Side-chain recognition between a minibinder and a heme-degrading domain protein

The target is a heme-degrading domain-containing protein from Microbacteriaceae.

Target sequence: MSTTPDPAARDLLPILQEQNDRIGFVSFDHDDAFALGSALVQRAVAEGLAITVSIVFGEQRVFHAARPGTTADNDDWLARKFRVVSRYNVPSFLVSTKYRARGQDFNDATGLPINLYAAAGGAFPLRVNGSLIGMLGVSGLHESIDHDLAVWALESVRVASA

Starting binder sequence: GIVTLDLTEEEFRRRRREALRAYAERKPDKVEDVAVRVRFPDGRTLLTTGVVVTFEDDDKPTTEIIPLGLELLEAR

Structure prediction before any mutation:
Amino acid sequence: MSTTPDPAARDLLPILQEQNDRIGFVSFDHDDAFALGSALVQRAVAEGLAITVSIVFGEQRVFHAARPGTTADNDDWLARKFRVVSRYNVPSFLVSTKYRARGQDFNDATGLPINLYAAAGGAFPLRVNGSLIGMLGVSGLHESIDHDLAVWALESVRVASA
Amino acid sequence: GIVTLDLTEEEFRRRRREALRAYAERKPDKVEDVAVRVRFPDGRTLLTTGVVVTFEDDDKPTTEIIPLGLELLEAR
Repeated sequence: MSTTPDPAARDLLPILQEQNDRIGFVSFDHDDAFALGSALVQRAVAEGLAITVSIVFGEQRVFHAARPGTTADNDDWLARKFRVVSRYNVPSFLVSTKYRARGQDFNDATGLPINLYAAAGGAFPLRVNGSLIGMLGVSGLHESIDHDLAVWALESVRVASA
Repeated sequence: GIVTLDLTEEEFRRRRREALRAYAERKPDKVEDVAVRVRFPDGRTLLTTGVVVTFEDDDKPTTEIIPLGLELLEAR
């Protein structure tokens, strides 16, 4: 409750907003989802990262892979991050950072149950021509690092499919 | 505020790689988000996300600022 507006979070907002505005696709299908998820898994293998990677198109899980060191708890984290992205149509780190910048706890301020919604970095919308068609999620590391891995992967696939 | 670092591209890539490797071996005791401005020798700047990682030792914590950000890493 006695949270204080966080100047560091405030400084992050323009960076995160720019990422959200820039990252999008004109097409994105199941093969693109496989390439996206595979890039993250390959990096996790090479660098020893204990992460779970998941991609959904609505109700359909089109990619899901977990590295050693993760558990079903990471799956629960991903589901809760995905609910935030689905609800707000922005990356979960942007939501988390906005509330920290305001000095507010996300679940207290919104009334959304903590067991269903986690405003923590790592999930990012997949938008085609501006429309939300799915989501990418990363869970396992610190929220800003999970987010950075997601952005890296999205940028890698975006460049290749241009 | 925004933290300014003067780094070459090689130092930027190395810091991020070493930080992730260290994270895999021994997690930092504390990780905090920060906005980072990286200034390169050629005059370019990059405004990006980063983390301040803290390792708590017996007497004095040590900290390191690790810029994140992918554009520079992907170009090579």

All structures and outcomes described here are computed from predicted models of the interface, not measured.

The first variant makes the binder edits R16→F + D33→Q. R16, in the first helix, forms a salt bridge with target D148 but lies near the like charge of target R43. D33, in the second strand, touches the target's L12 and F93, pairs with R100 and hydrogen-bonds to S144, close to acidic E143. The variant is a better predicted binder, and both edits are carried forward. F16 rests against target R43, while Q33 touches the target's F93 and H142 and hydrogen-bonds to R100, E143 and S144. Each edit trades away a salt bridge and removes a likely repulsion, so either could account for the gain.

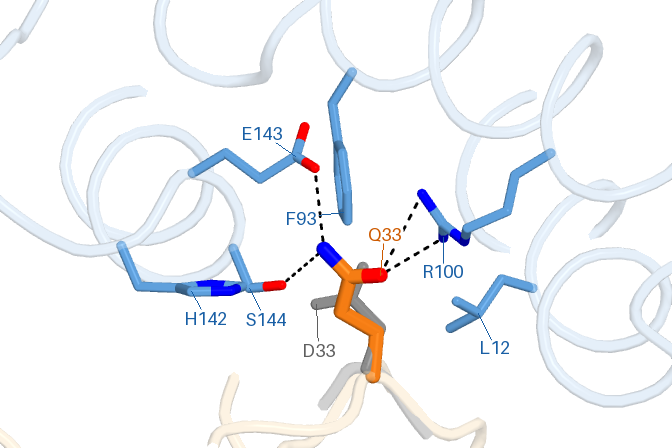
D33→Q among target F93, R100, E143 and S144, with the old side chain gray, the new one orange and target residues blue. Dashes in these pictures mark polar contacts in a single prediction; only those that persist from model to model count as bonds in the text.

V31→H + A35→Y enlarges two residues of the second strand, where V31 touches target H142 and A35 touches target D11. Predicted binding is greatly reduced. The binder can no longer be placed reliably on the target, so there are no new contacts to read. Crowding by one or both rings is a plausible cause.

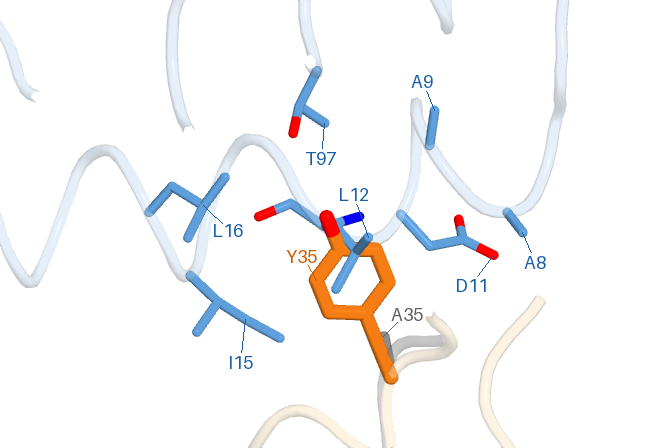
A35→Y, overlaid on the earlier design's pose, near target A8, D11, L12 and I15.

A24→V + Q33→D changes a first-helix alanine that only grazes the target's E47, G48 and L49, and restores aspartate in place of the glutamine bonded to target R100, E143 and S144. The pair is predicted to strengthen binding, and the best design so far now carries F16, V24 and the original D33. V24 sits against target L49, and D33 regains its salt bridge to target R100 while hydrogen-bonding to H142 and S144. Added nonpolar contact and the restored charge pair may both help, but their shares cannot be separated.

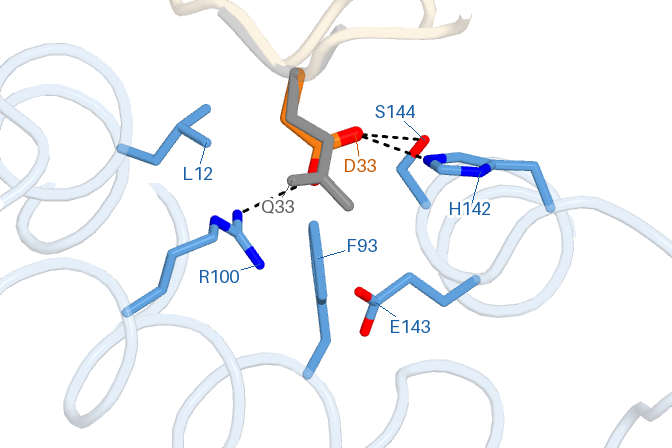
Q33→D beside target F93, R100, H142, E143 and S144.

L68→I + G69→Y alters the loop before the binder's second helix. L68 lies against target S144 and D148, and the backbone of G69 hydrogen-bonds to that same aspartate. This variant is predicted to bind much worse. I68 contacts target I145 and D148, but Y69 loses the backbone bond and merely brushes target W152, from which binder E71 also withdraws. The loop may need the flexibility of glycine, the shape of leucine, or both.

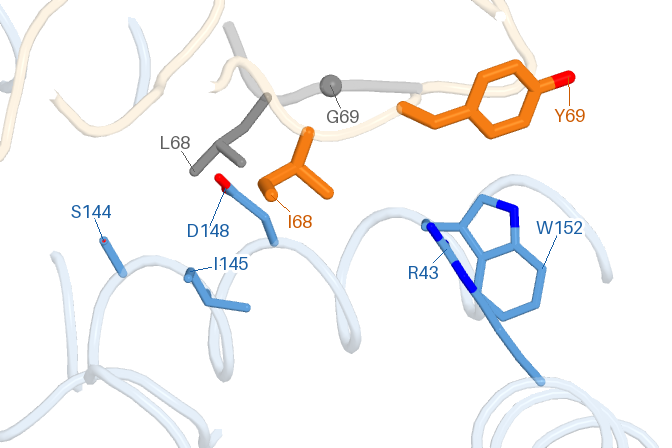
L68→I + G69→Y near target S144, I145, D148 and W152.

L20→N + V31→S puts polar groups in place of L20, which reaches target L49 from the first helix, and V31, which touches target H142. Predicted binding is essentially unchanged, and the edits are not kept. N20 still touches target L49 and adds a hydrogen bond to E47, while S31 stays against target H142. Binder Y23 loses its contact with target L141, and D33 and L68 gain a little packing, so small gains and losses may cancel.

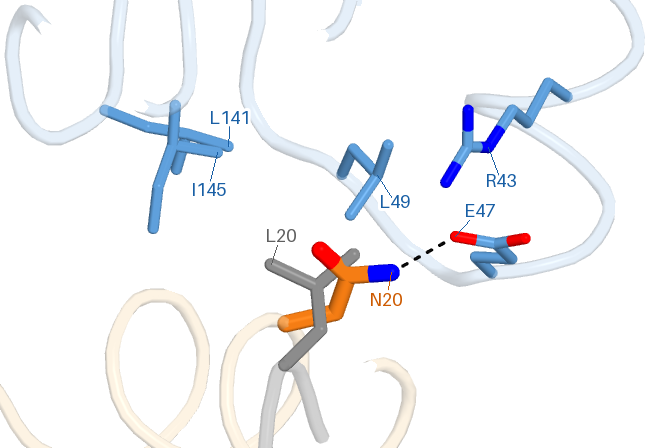
L20→N among target E47, L49, L141 and I145.

T48→R + L72→Q changes two peripheral binder residues: T48 in the third strand just reaches target I15, and L72 in the second helix just reaches target R22. The result is a much poorer predicted binder. R48 remains at the fringe of target I15, and Q72 skims target E155. These faint contacts do not explain so large a loss.

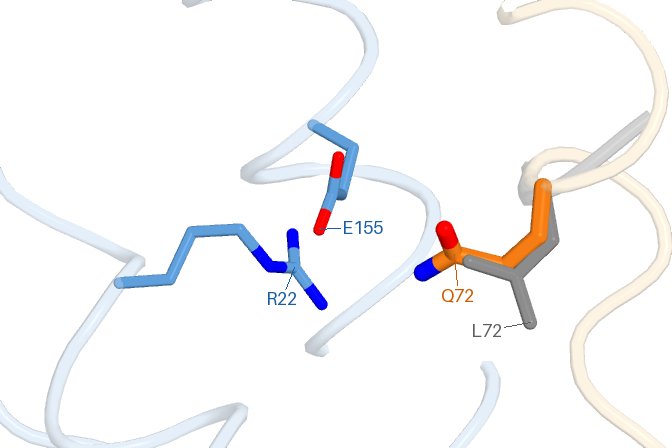
L72→Q with target R22 and E155.

G1→S adds a side chain at the binder's N-terminus, where the glycine backbone hydrogen-bonds to target D11. The edit is predicted to weaken binding. S1 also hydrogen-bonds to target D11, so the contacts offer no clear reason for the difference.

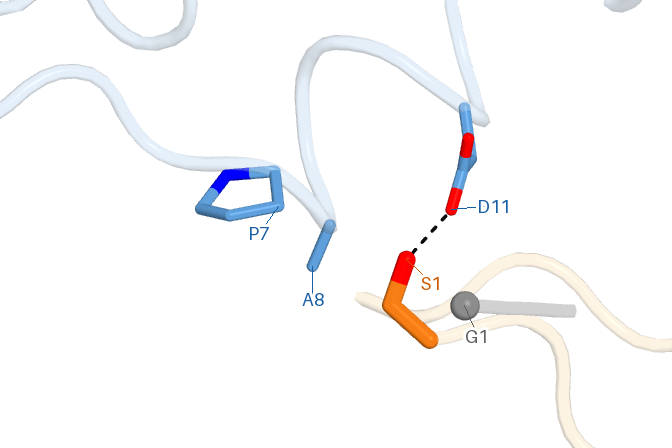
G1→S beside target P7, A8 and D11.

V31→Q + L70→D replaces the valine against target H142 and a second-helix leucine that has no consistent partner in the best design so far. Predicted binding falls sharply, and no dependable arrangement of the complex emerges. A new carboxylate near target D148 could be unfavorable, or glutamine could be too long for a site that accepts valine and serine. Neither edit is tested alone.

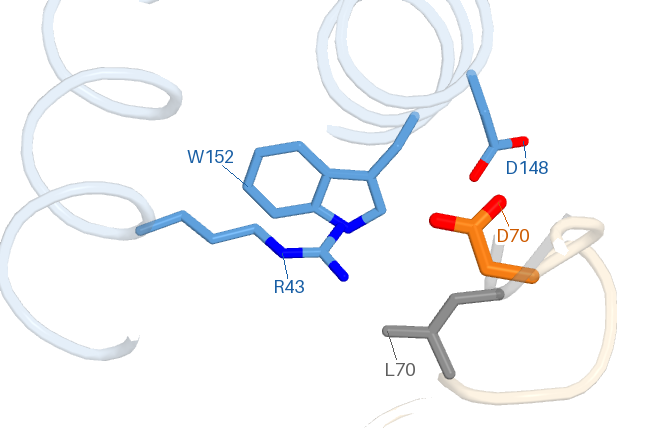
L70→D with target R43, D148 and W152.

L68→F changes only the loop leucine that lies against target S144 and D148. The variant is predicted to bind much worse. F68 keeps both partners and also reaches target I145, so a simple loss of contact is not the cause. The broad, rigid ring probably fits this site less well than leucine does: touching more of the target need not mean fitting it better.

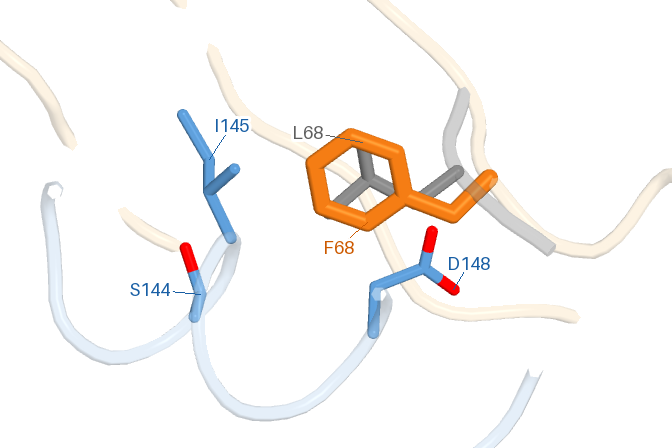
L68→F against target S144, I145 and D148.

In A35→L + L70→E, the alanine on target D11 grows, and the leucine without a regular partner becomes acidic. Predicted binding is greatly reduced. L35 spreads across the target's D11, L12 and I15, and E70 forms a salt bridge with target R43, but binder I2 loses its contact with target D11. Bulk at position 35 may push the neighboring N-terminal segment away, although a cost from E70 cannot be excluded.

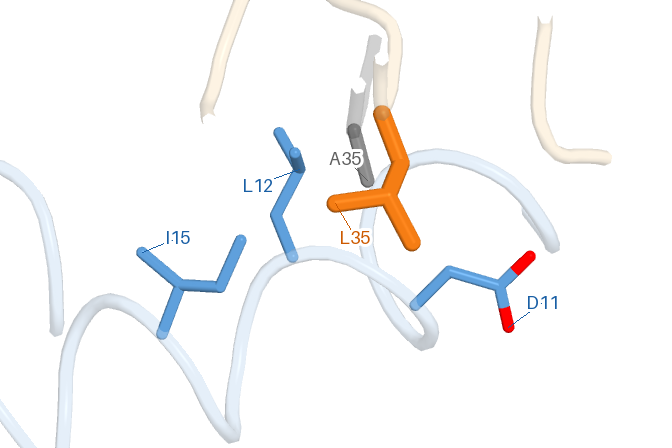
A35→L beside target D11, L12 and I15.

D33→I removes the binder carboxylate that pairs with target R100 and hydrogen-bonds to target H142 and S144. This single edit is predicted to weaken binding greatly. I33 touches the target's L12, F93, H142, E143 and S144 but makes none of the polar bonds. Those bonds appear to be worth more than the added packing and the relief of repulsion from target E143.

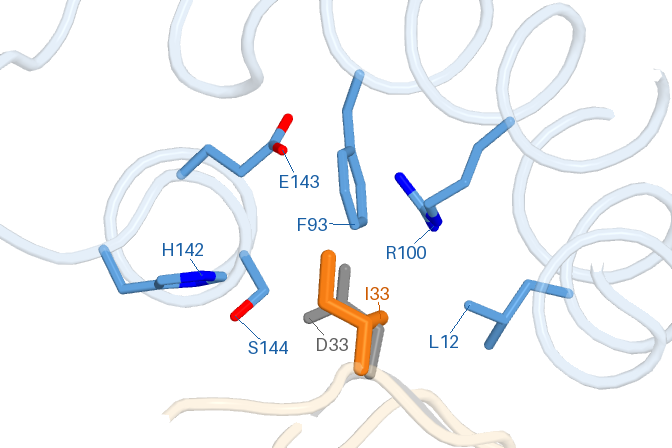
D33→I among target L12, F93, R100, H142 and S144.

L68→R + G69→H returns to the binder loop, where leucine touches target S144 and D148 and the glycine backbone bonds to D148. The variant is a far poorer predicted binder, and its position on the target is uncertain. Arginine might seem a natural partner for an aspartate, but its length, the loss of glycine, or both may disrupt the close fit of the loop.

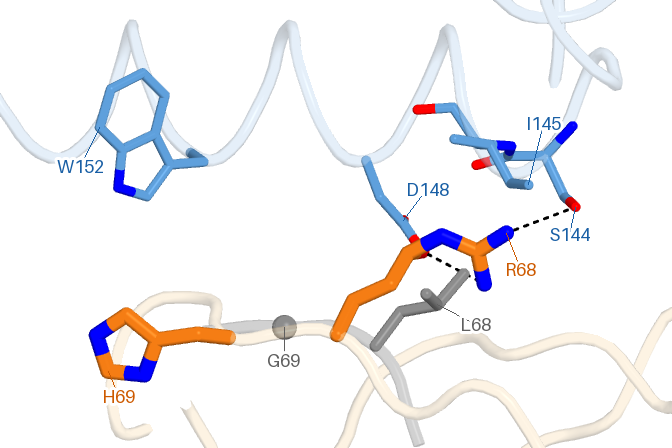
L68→R + G69→H near target S144, I145, D148 and W152.

L68→S + E74→R shortens the leucine on target S144 and D148 and reverses the charge of a second-helix residue at the edge of target W152 and S156. Predicted binding drops steeply. S68 and binder T49 hydrogen-bond to target D148, and R74 bonds to target S156 and touches V159. However, binder F16 leaves target R43 and binder E71 leaves target W152, which suggests a shift in seating that the new bonds do not repay.

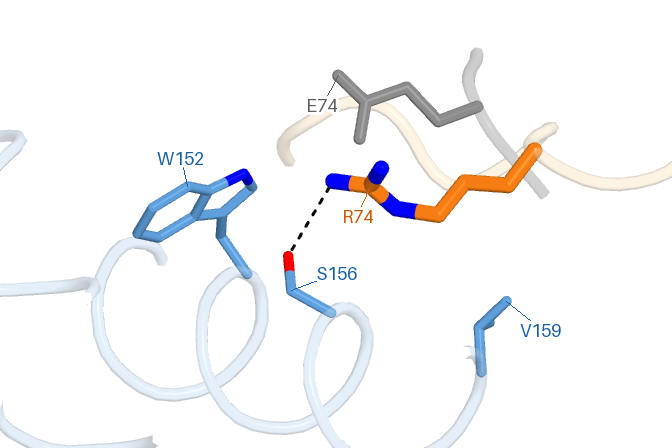
E74→R beside target W152, S156 and V159.

A35→F places an aromatic ring where the binder's alanine meets target D11. The variant is predicted to bind far worse, with no trustworthy bound geometry. Since this edit stands alone, it supports the inference that position 35 has little room, as the variants containing tyrosine and leucine there also suggest.

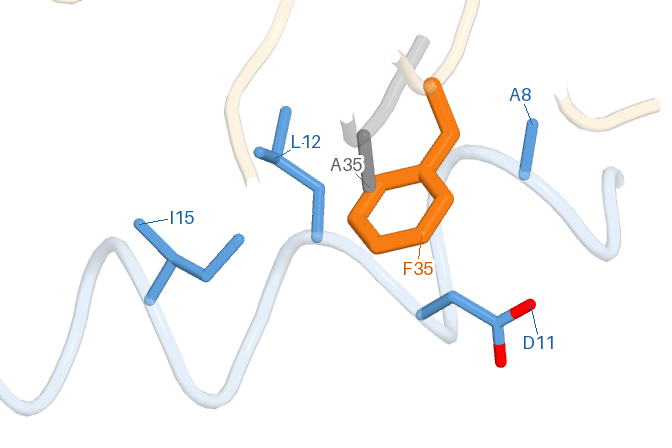
A35→F with target A8, D11, L12 and I15.

L20→H + L68→R exchanges two binder leucines, one on target L49 and the other on target S144 and D148. Together the edits are predicted to weaken binding severely, and the binder finds no well-defined placement. R68 is a likely contributor, since every replacement of L68 so far accompanies a loss, but the effect of H20 is unresolved.

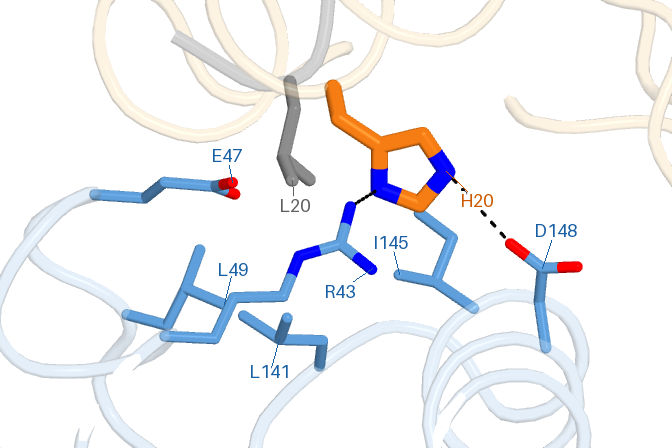
L20→H among target R43, E47, L49, L141 and I145.

A35→T + L70→I introduces β-branched side chains in place of the alanine on target D11 and the leucine that lacks a lasting contact. Predicted binding is much reduced. T35 hydrogen-bonds to the backbone of target A8 and touches D11 and L12, while I70 gains no regular partner. Binder I2 parts from target D11, and binder D33 from target F93. Even threonine may be large enough to displace the strand, though I70 could share the responsibility.

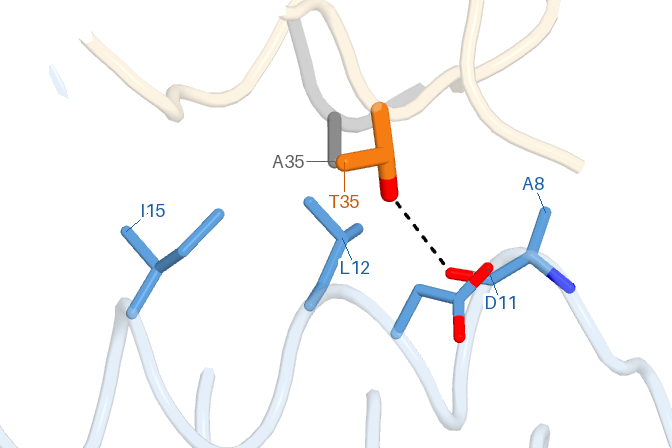
A35→T beside target A8, D11, L12 and I15.

F16→H replaces the first-helix ring that rests on target R43 with a smaller, polar one. Predicted binding is improved, and H16 joins V24 in the best design so far. H16 hydrogen-bonds to target R43. A neutral histidine can accept such a bond from arginine, which probably suits this site better than the nonpolar contact of phenylalanine, and it avoids the like charge of the original R16.

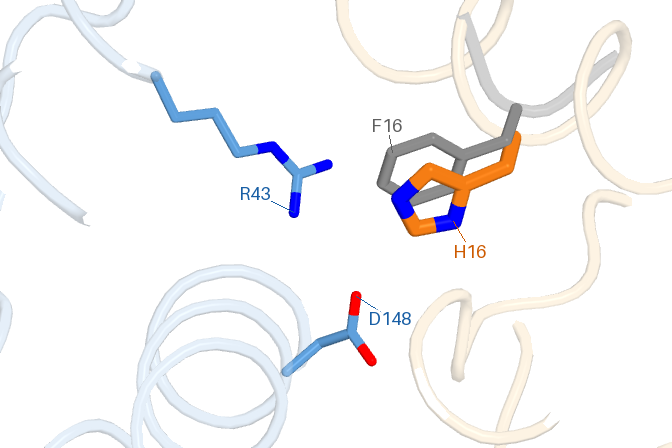
F16→H with target R43 and D148.

L72→D makes an acid of the second-helix leucine that lies just within reach of target R22. The variant is a poorer predicted binder. D72 forms a salt bridge with target R22, and binder L68 gains contact with target I145, so the contacts alone do not account for the loss. An exposed salt bridge is often worth little, and leucine may support the binder's own fold, which would also fit the earlier loss with Q72.

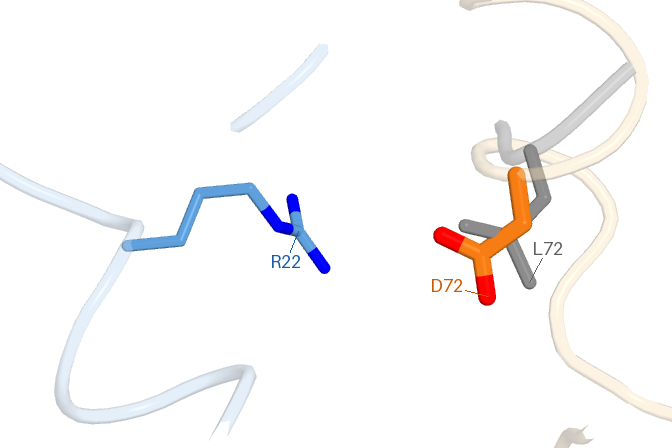
L72→D beside target R22.

T49→L + L68→N changes a third-strand threonine that touches target L12, together with the loop leucine on target S144 and D148. Predicted binding is reduced. The binder's new leucine reaches the target's L12, I15, L16 and F93, but N68 retains only target D148, and binder I2 loses target D11. Any benefit from covering the nonpolar patch may be outweighed by the loss of L68, though the two effects are not separated.

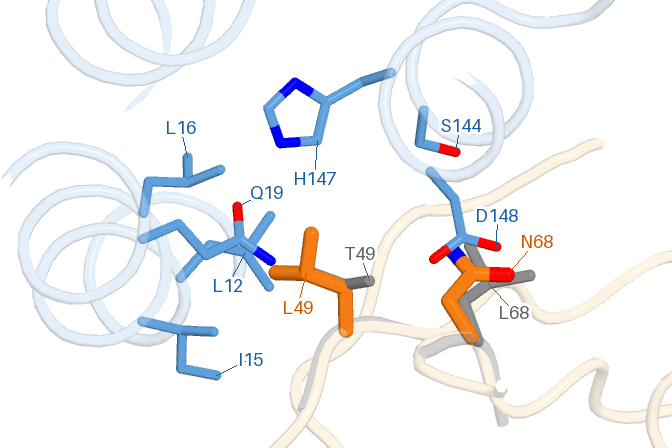
T49→L + L68→N near target L12, I15, L16, S144 and D148.

The best design overall is the one produced by F16→H. It differs from the start by R16→H + A24→V and is a far better predicted binder, with a confidently modelled interface.

Final binder sequence: GIVTLDLTEEEFRRRHREALRAYVERKPDKVEDVAVRVRFPDGRTLLTTGVVVTFEDDDKPTTEIIPLGLELLEAR

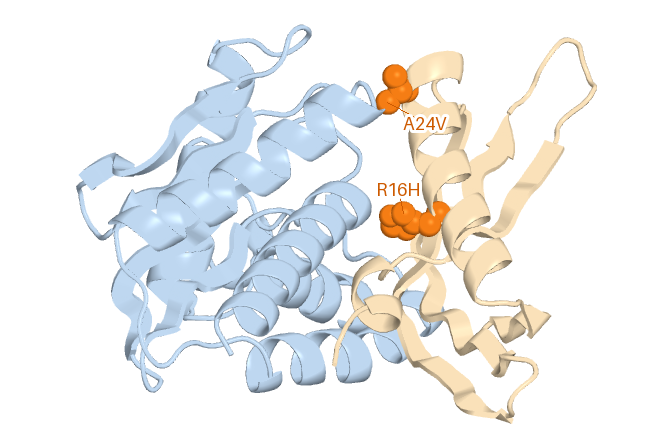
The whole final complex, with the target pale blue, the binder pale orange and the side chains that differ from the start as orange spheres.

Against this target, the predictions favor a few well-matched polar groups among closely fitted nonpolar ones. Aspartate at binder position 33 engages the target's R100, H142 and S144; glutamine can also bond there, whereas isoleucine is very costly. Histidine at position 16 gives target R43 a hydrogen-bond partner. Along the same helix, a compact nonpolar V24 covers target G48 and L49, L20 meets target I145, and Y23, never varied, lies across target L141, H142 and I145. Small polar residues appear tolerated at binder positions 20 and 31.

The predictions also favor alanine at binder position 35, facing target D11, with I2, L47 and T49 covering the same target helix, and leucine followed by glycine at positions 68 and 69, against target D148. They argue against enlarging A35, replacing L68, stripping the polar group from position 33, or exchanging G1 for serine, and for caution with polar replacements of L70 and L72. A new salt bridge or a wider contact is no assurance of better predicted binding, especially where it disturbs the existing fit.